Mutations at the interface between a nanobody and a TNT domain-containing protein

The starting design was a 122-residue nanobody (VHH) that sat against a helix and nearby loops of its target, a TNT domain-containing protein from Lactobacillales. All structures and effects described here are computed predictions, and none was tested in the laboratory.

Target sequence: MTLENGEVAYKSADLVNGQPVLVRSRNFLDEAGKIKWPAANGFVVDSAGNPITKPANLKAGQVIDRFGSNSGRFTSPVENGQKLAYDTRGLPYPEGYQIYHQYEVVKDINKANYEKAYNQLNDMDKFQLKMDMEEFGFRPEDIYNPQRGEIAKIFGQGGGIQIQLGTSVNWYEKLGFLREVKR

Starting nanobody: QVQLVESGGGLVQAGGSLRLSCAASGRTSSIRVTAWFRRAPGKEREFVAAITFKYRRLIYTDSVKGRFTISRDHAKNTVSLQMNSLRPEDTAVYYCAAFIPIPGTLGWDISWGQGTRVTVSA

Structure prediction before any mutation:
Amino acid sequence: MTLENGEVAYKSADLVNGQPVLVRSRNFLDEAGKIKWPAANGFVVDSAGNPITKPANLKAGQVIDRFGSNSGRFTSPVENGQKLAYDTRGLPYPEGYQIYHQYEVVKDINKANYEKAYNQLNDMDKFQLKMDMEEFGFRPEDIYNPQRGEIAKIFGQGGGIQIQLGTSVNWYEKLGFLREVKR
Amino acid sequence: QVQLVESGGGLVQAGGSLRLSCAASGRTSSIRVTAWFRRAPGKEREFVAAITFKYRRLIYTDSVKGRFTISRDHAKNTVSLQMNSLRPEDTAVYYCAAFIPIPGTLGWDISWGQGTRVTVSA
């Protein structure tokens, strides 16, 4: 099908709120029309199938970006004002269907700053974060140790760098680590 | 999709006890957490206690620890709050809330009850 912006898209058999998820290539779908989601969150893996990642060590002044809402956790670095090409990011969706955002790291993402920010949350936010940890299976150390690695040749060219946040961008904004910036 | 009805509020003397109940109906199998909040006159709604359904973790705000106990009767779709050693500062409208994960996100849909009034006289 052709989208309003002229992009060609394909309906998958995957539904979100009763609507087919669109992909930018038929090659991203299996025989049943389901999206072929990669292992290891799309990272390049070693011979044992484990993702090849290292700590991102995000410092104040760095910029990261994302195609998608602040409820997601997968980002990429923006270096010297250069964003990574969409096709290198391992994303199956039509690019024009994704809202692009950039975020500046406003304080170093580390254990000490996480503990200060957590202790300053009101009781409702502390409860909500604990609830999220239980339901979605992440821990405080995942929040203050984001991981980076190369994206495999999945859903396009691959070879970009992914920074996997421990939880949603929204939580990093609430904790005072990220601030959305205008491009 | 989920309806919550609180009961058990009333007037009690300081040092007394009350038991609040939150009965859930509708798509109750989707609920992952039930929590109690309260709103005192002129104040913002504040968290009191929660029970998570997967691991049955009990979470309390500091001011009620040791005095309040949250529990769940899965068979009756009911979550209760036993409130002992009540103080005048516990006076508030108490609300239960059910937390339901939004599929495909790290977000929650929250259903609120209408509230039940608790008054603790000096």

Residues are numbered sequentially along each chain, without an antibody numbering scheme. The nanobody's V33, A35, F47, A50 and F99 gathered around F127 on the target helix, with V33 and F99 also reaching M131. In CDR3, W108 lay across target M131, D132, E135 and F136, and L106 rested on F136, T167 and S168. Polar contacts bordered this hydrophobic patch: binder R32 formed a salt bridge with target E135, while binder T52 and T61 hydrogen-bonded to E134 and D123, respectively. Each mutant was made from the best design so far and compared with it.

1. R32E/P101S changed a CDR1 arginine and a CDR3 proline that both touched target E135, the arginine through its salt bridge. Predicted binding was weaker, and the starting design was kept. The mutant could not be placed reliably on the target. A glutamate facing E135 would probably turn attraction into repulsion, although losing the rigid proline may also have mattered.

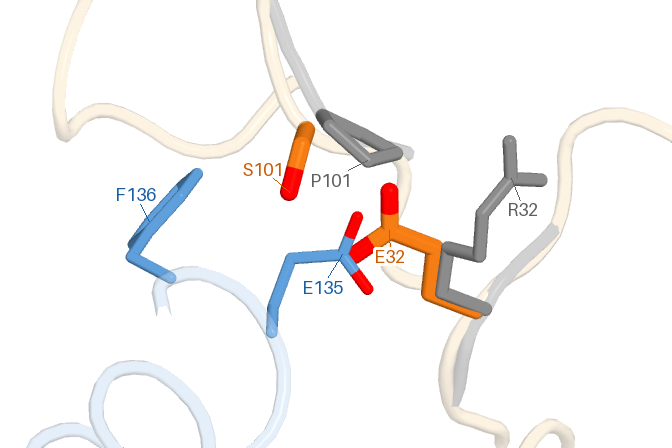
R32E/P101S laid onto the earlier design's pose near target E135 and F136, with old side chains in gray, new ones in orange and target residues in blue. Each close-up shows one of several predicted models, with close polar atoms joined by dashes; some don't hold up in repeat predictions, and the text doesn't count them.

2. W108N replaced the CDR3 tryptophan that covered target M131, D132, E135 and F136 and hydrogen-bonded to D132. The mutation was predicted to be very harmful and was dropped. No dependable pose emerged, but the likely cause is lost surface: asparagine can donate a hydrogen bond, yet cannot cover methionine and phenylalanine as an indole ring does.

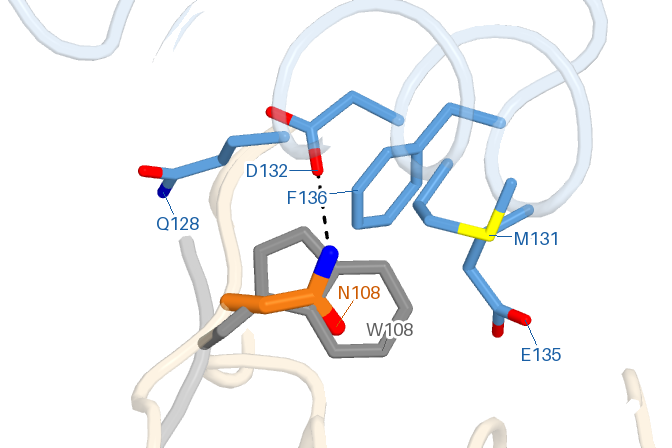
W108N with target Q128, M131, D132, E135 and F136.

3. T52V/K54T altered CDR2, where T52 hydrogen-bonded to target E134 and K54 only grazed it. The mutant was predicted to bind worse and was set aside. Its position on the target was uncertain. Valine lacks the hydroxyl of T52, and threonine lacks the positive charge of K54, so either mutation could have lessened attraction to this acidic stretch.

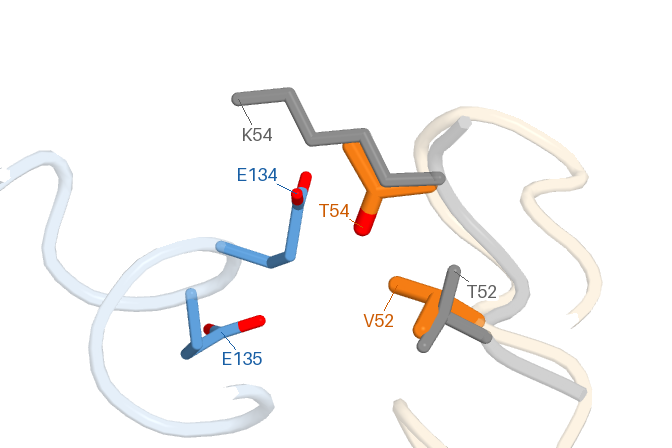
T52V/K54T beside target E134 and E135.

4. T52V/I59L again removed the hydroxyl bonded to target E134, this time also changing a CDR2 isoleucine that brushed F127. The pair was predicted to be harmless, but offered no gain and was not kept. V52 still lay against E134, and L59 settled on F127. Elsewhere, binder T105 gained contact with target S71 and binder P101 lost E135. The T52 hydrogen bond therefore seemed dispensable, which casts suspicion on K54T in the previous mutant, unless I59L compensated here.

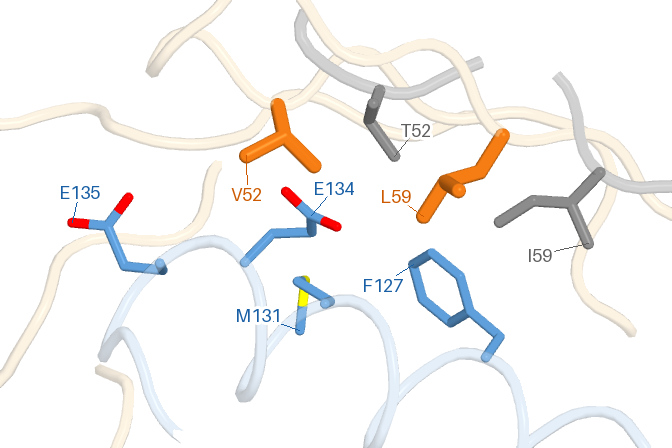
T52V/I59L with target F127, M131, E134 and E135.

5. R57T shortened a CDR2 arginine that made only marginal contact with target E134. Predicted binding was much stronger, and this mutant became the best design so far. T57 itself also hardly touched E134, but binder I59 now rested on target K130 and binder T61 on D123. The residue's own contacts do not explain the gain. Perhaps removing a long, positive side chain near K130 let the neighboring surface fit more closely.

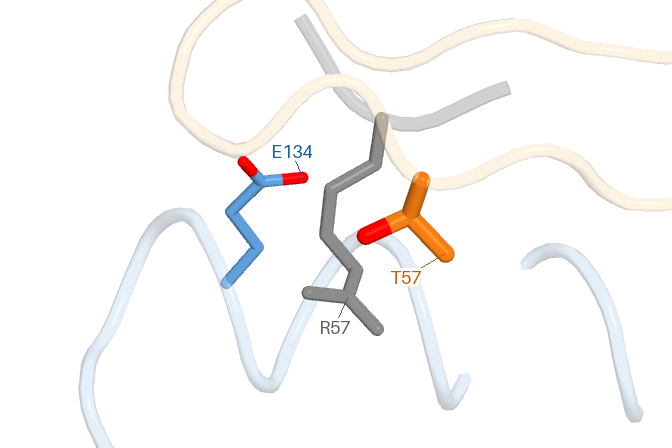
R57T next to target E134.

6. I59Y put an aromatic ring in place of the isoleucine lying on target F127 and K130. Expected affinity was essentially unchanged, so isoleucine stayed. The tyrosine kept both contacts and added a hydrogen bond to E134. Such a bond may bring little net benefit when both partners must give up bonds to water to form it.

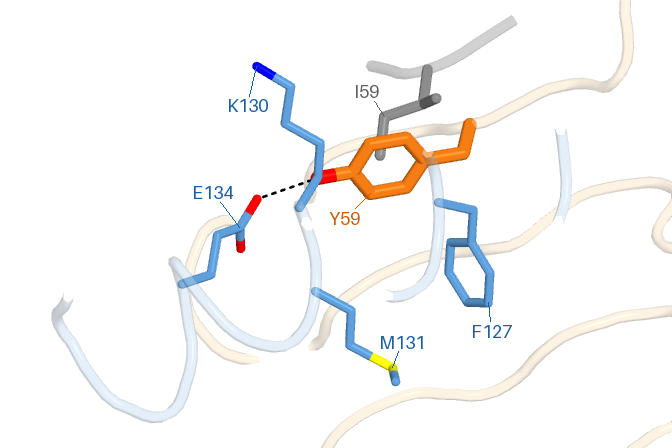
I59Y among target F127, K130, M131 and E134.

7. G107P changed a CDR3 glycine that sat between L106 and W108 and lightly touched target F136. The mutation was expected to reduce affinity sharply and was discarded. There was no trustworthy pose to inspect. Proline restricts the backbone and has no amide hydrogen, so it may have distorted the loop that positions those two neighbors.

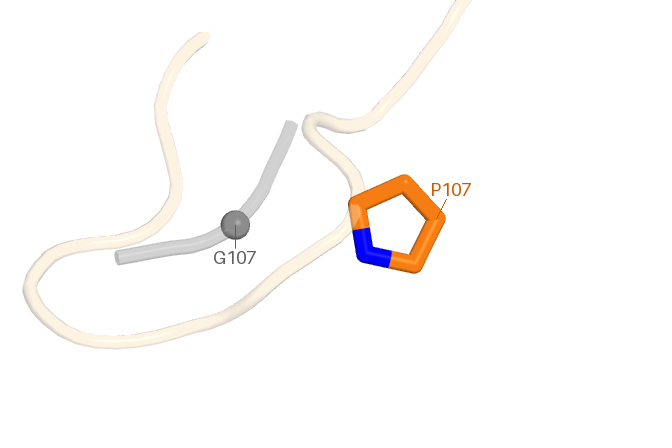
G107P laid onto the earlier design's pose, with no target residue close enough to be drawn.

8. L106Y enlarged the CDR3 leucine, which at this stage leaned on target F136. The mutation was predicted to be harmless, though no better, and leucine was retained. Tyrosine made the same contact, suggesting that the loop, as it then sat, had room for a ring but gained nothing from one.

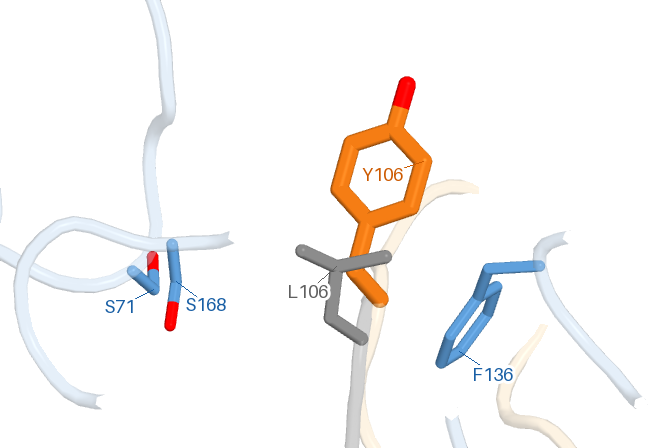
L106Y with target S71, F136 and S168.

9. A50T/L106T placed threonines at the CDR2 alanine touching target F127 and the CDR3 leucine touching F136. The mutant was predicted to bind far worse and was not carried forward. Its contacts could not be assigned with confidence. T50 might have crowded F127, or the shorter, more polar T106 might have covered F136 poorly; the two effects were not separated.

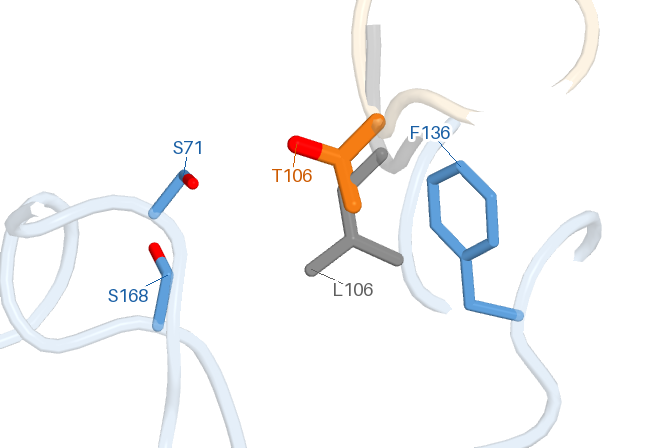
L106T with target S71, F136 and S168.

10. G104F added a large side chain at a CDR3 position that had no steady contact with the target. The modelled interface improved, and the mutant became the best design so far. F104 reached a new patch of target loops at D14, V16, V21 and W37. Binder L106 also gained a backbone-to-backbone hydrogen bond with target S71 and contact with R73, while binder F47 and T61 no longer packed against D123. Covering the nonpolar valines and tryptophan probably gave CDR3 an additional anchor.

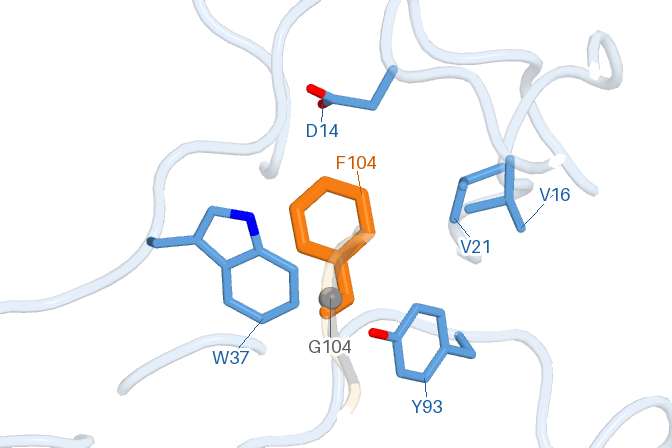
G104F, with the old binder laid onto the new pose, near target D14, V16, V21, W37 and Y93.

11. V33T/G107S introduced hydroxyl groups at the CDR1 valine lying on target F127 and M131 and at the CDR3 glycine skimming S71 and F136. The pair was expected to enhance affinity, and both mutations were carried forward. T33, similar in shape to valine, kept the same partners, and S107 remained at the fringe, so the contacts do not account for the gain. Serine may have steadied the loop, but neither mutation can be credited alone.

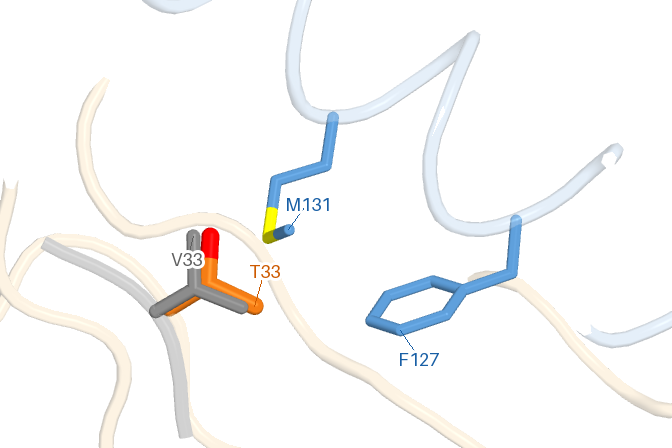
V33T against target F127 and M131.

12. L106F replaced a leucine that now touched target R73, F136, T167 and S168 and bonded through its backbone to S71. The modelled interface deteriorated greatly, and leucine stayed. F106 reached target F138 but lost T167 and the S71 bond, and binder F104 came away from V21 and W37. Since tyrosine had been tolerated here earlier, size alone is an unlikely explanation. More plausibly, a ring no longer fitted once the loop carried F104 and S107.

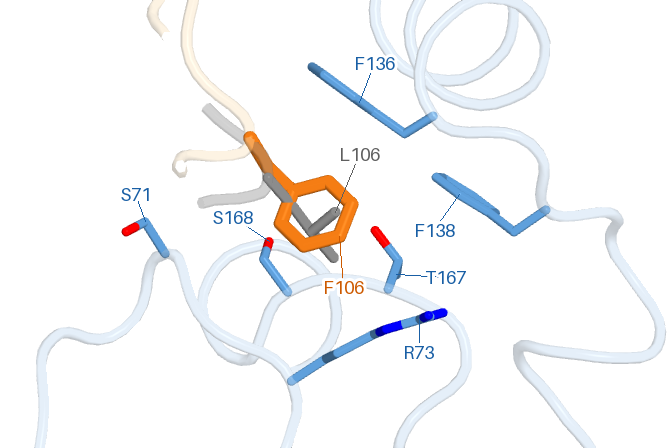
L106F among target S71, R73, F136, F138, T167 and S168.

13. A35P/T57Y changed the CDR1 alanine against target F127 and the CDR2 threonine, which by now touched K130 and hydrogen-bonded to E134. Predicted binding was much weaker, and the mutant was rejected. P35 still met F127, but Y57 only brushed E134. Binder T52 gained target M131, whereas binder F99 lost it and F104 lost V16 and V21. Proline may have strained the strand supporting the binding surface, or position 57 may disfavor bulk, as the result with arginine also suggested.

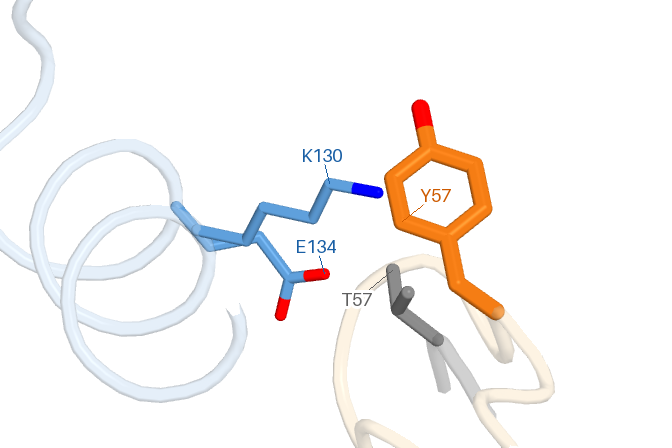
T57Y beside target K130 and E134.

14. T105Q lengthened a CDR3 residue in glancing contact with target S71 and F136. The mutant was predicted to bind about as well as before, and threonine was kept. Glutamine lay against S71, but a flexible polar side chain on a small serine probably buries too little surface to matter.

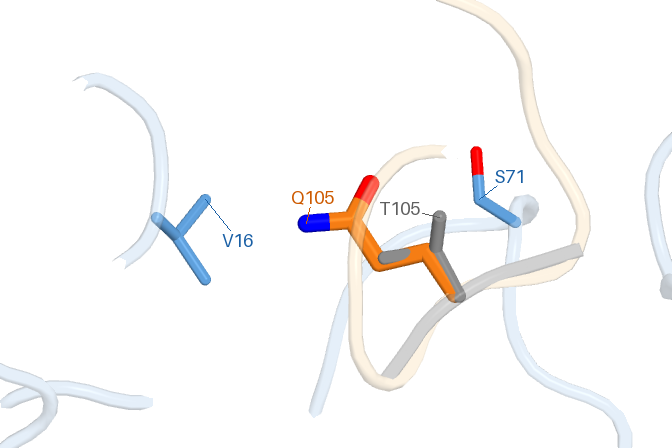
T105Q near target V16 and S71.

15. S107Y/W108N changed the serine bordering target S71 and F136, together with the tryptophan that covered M131, E135 and F136 and bonded to D132. The pair was predicted to be very harmful and was not adopted. Y107 touched target S71 and hydrogen-bonded to N170, and binder T105 gained S71. N108 preserved the D132 bond but none of the tryptophan's packing, while binder I59 lost K130 and F104 lost V21. Given the result for W108N alone, loss of the indole was probably the main cause.

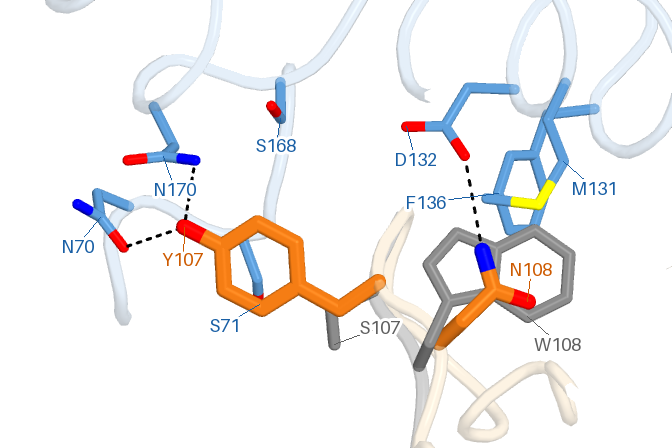
S107Y/W108N with target N70, S71, M131, D132, F136, S168 and N170.

The best design overall was mutant 11, which carried V33T/R57T/G104F/G107S relative to the start. It was predicted to bind far better than the starting nanobody, and its interface was modelled with confidence.

Final nanobody: QVQLVESGGGLVQAGGSLRLSCAASGRTSSIRTTAWFRRAPGKEREFVAAITFKYRTLIYTDSVKGRFTISRDHAKNTVSLQMNSLRPEDTAVYYCAAFIPIPFTLSWDISWGQGTRVTVSA

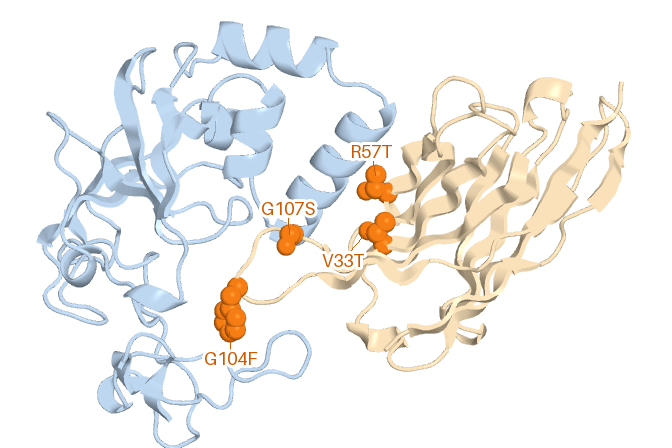
The whole final complex, with the target in pale blue, the nanobody in pale orange and the side chains that differ from the start as orange spheres.

The predictions favor a binder that covers the target's hydrophobic F127, M131 and F136. In the best design, small side chains at binder positions 33, 35 and 50 and the aromatic F47 and F99 surrounded F127, while W108 spanned M131 and F136. The tryptophan's broad ring appeared essential, since its hydrogen bond alone did not suffice. The predictions also favor phenylalanine at 104 to reach target V16, V21 and W37, accompanied by leucine at 106 and a small residue such as serine at 107.

At the polar rim, the favored arrangement has a short threonine at binder position 57, near target K130 and E134, and probably positive charges at 32 and 54, facing E135 and E134. Extra contacts from positions 59 and 105 brought no predicted gain. The models argue against shrinking W108, placing proline at 107 or arginine at 57, and putting phenylalanine at 106 in the final loop. R32E/P101S, T52V/K54T, A50T/L106T and A35P/T57Y were also disfavored, although that evidence applies only to the pairs.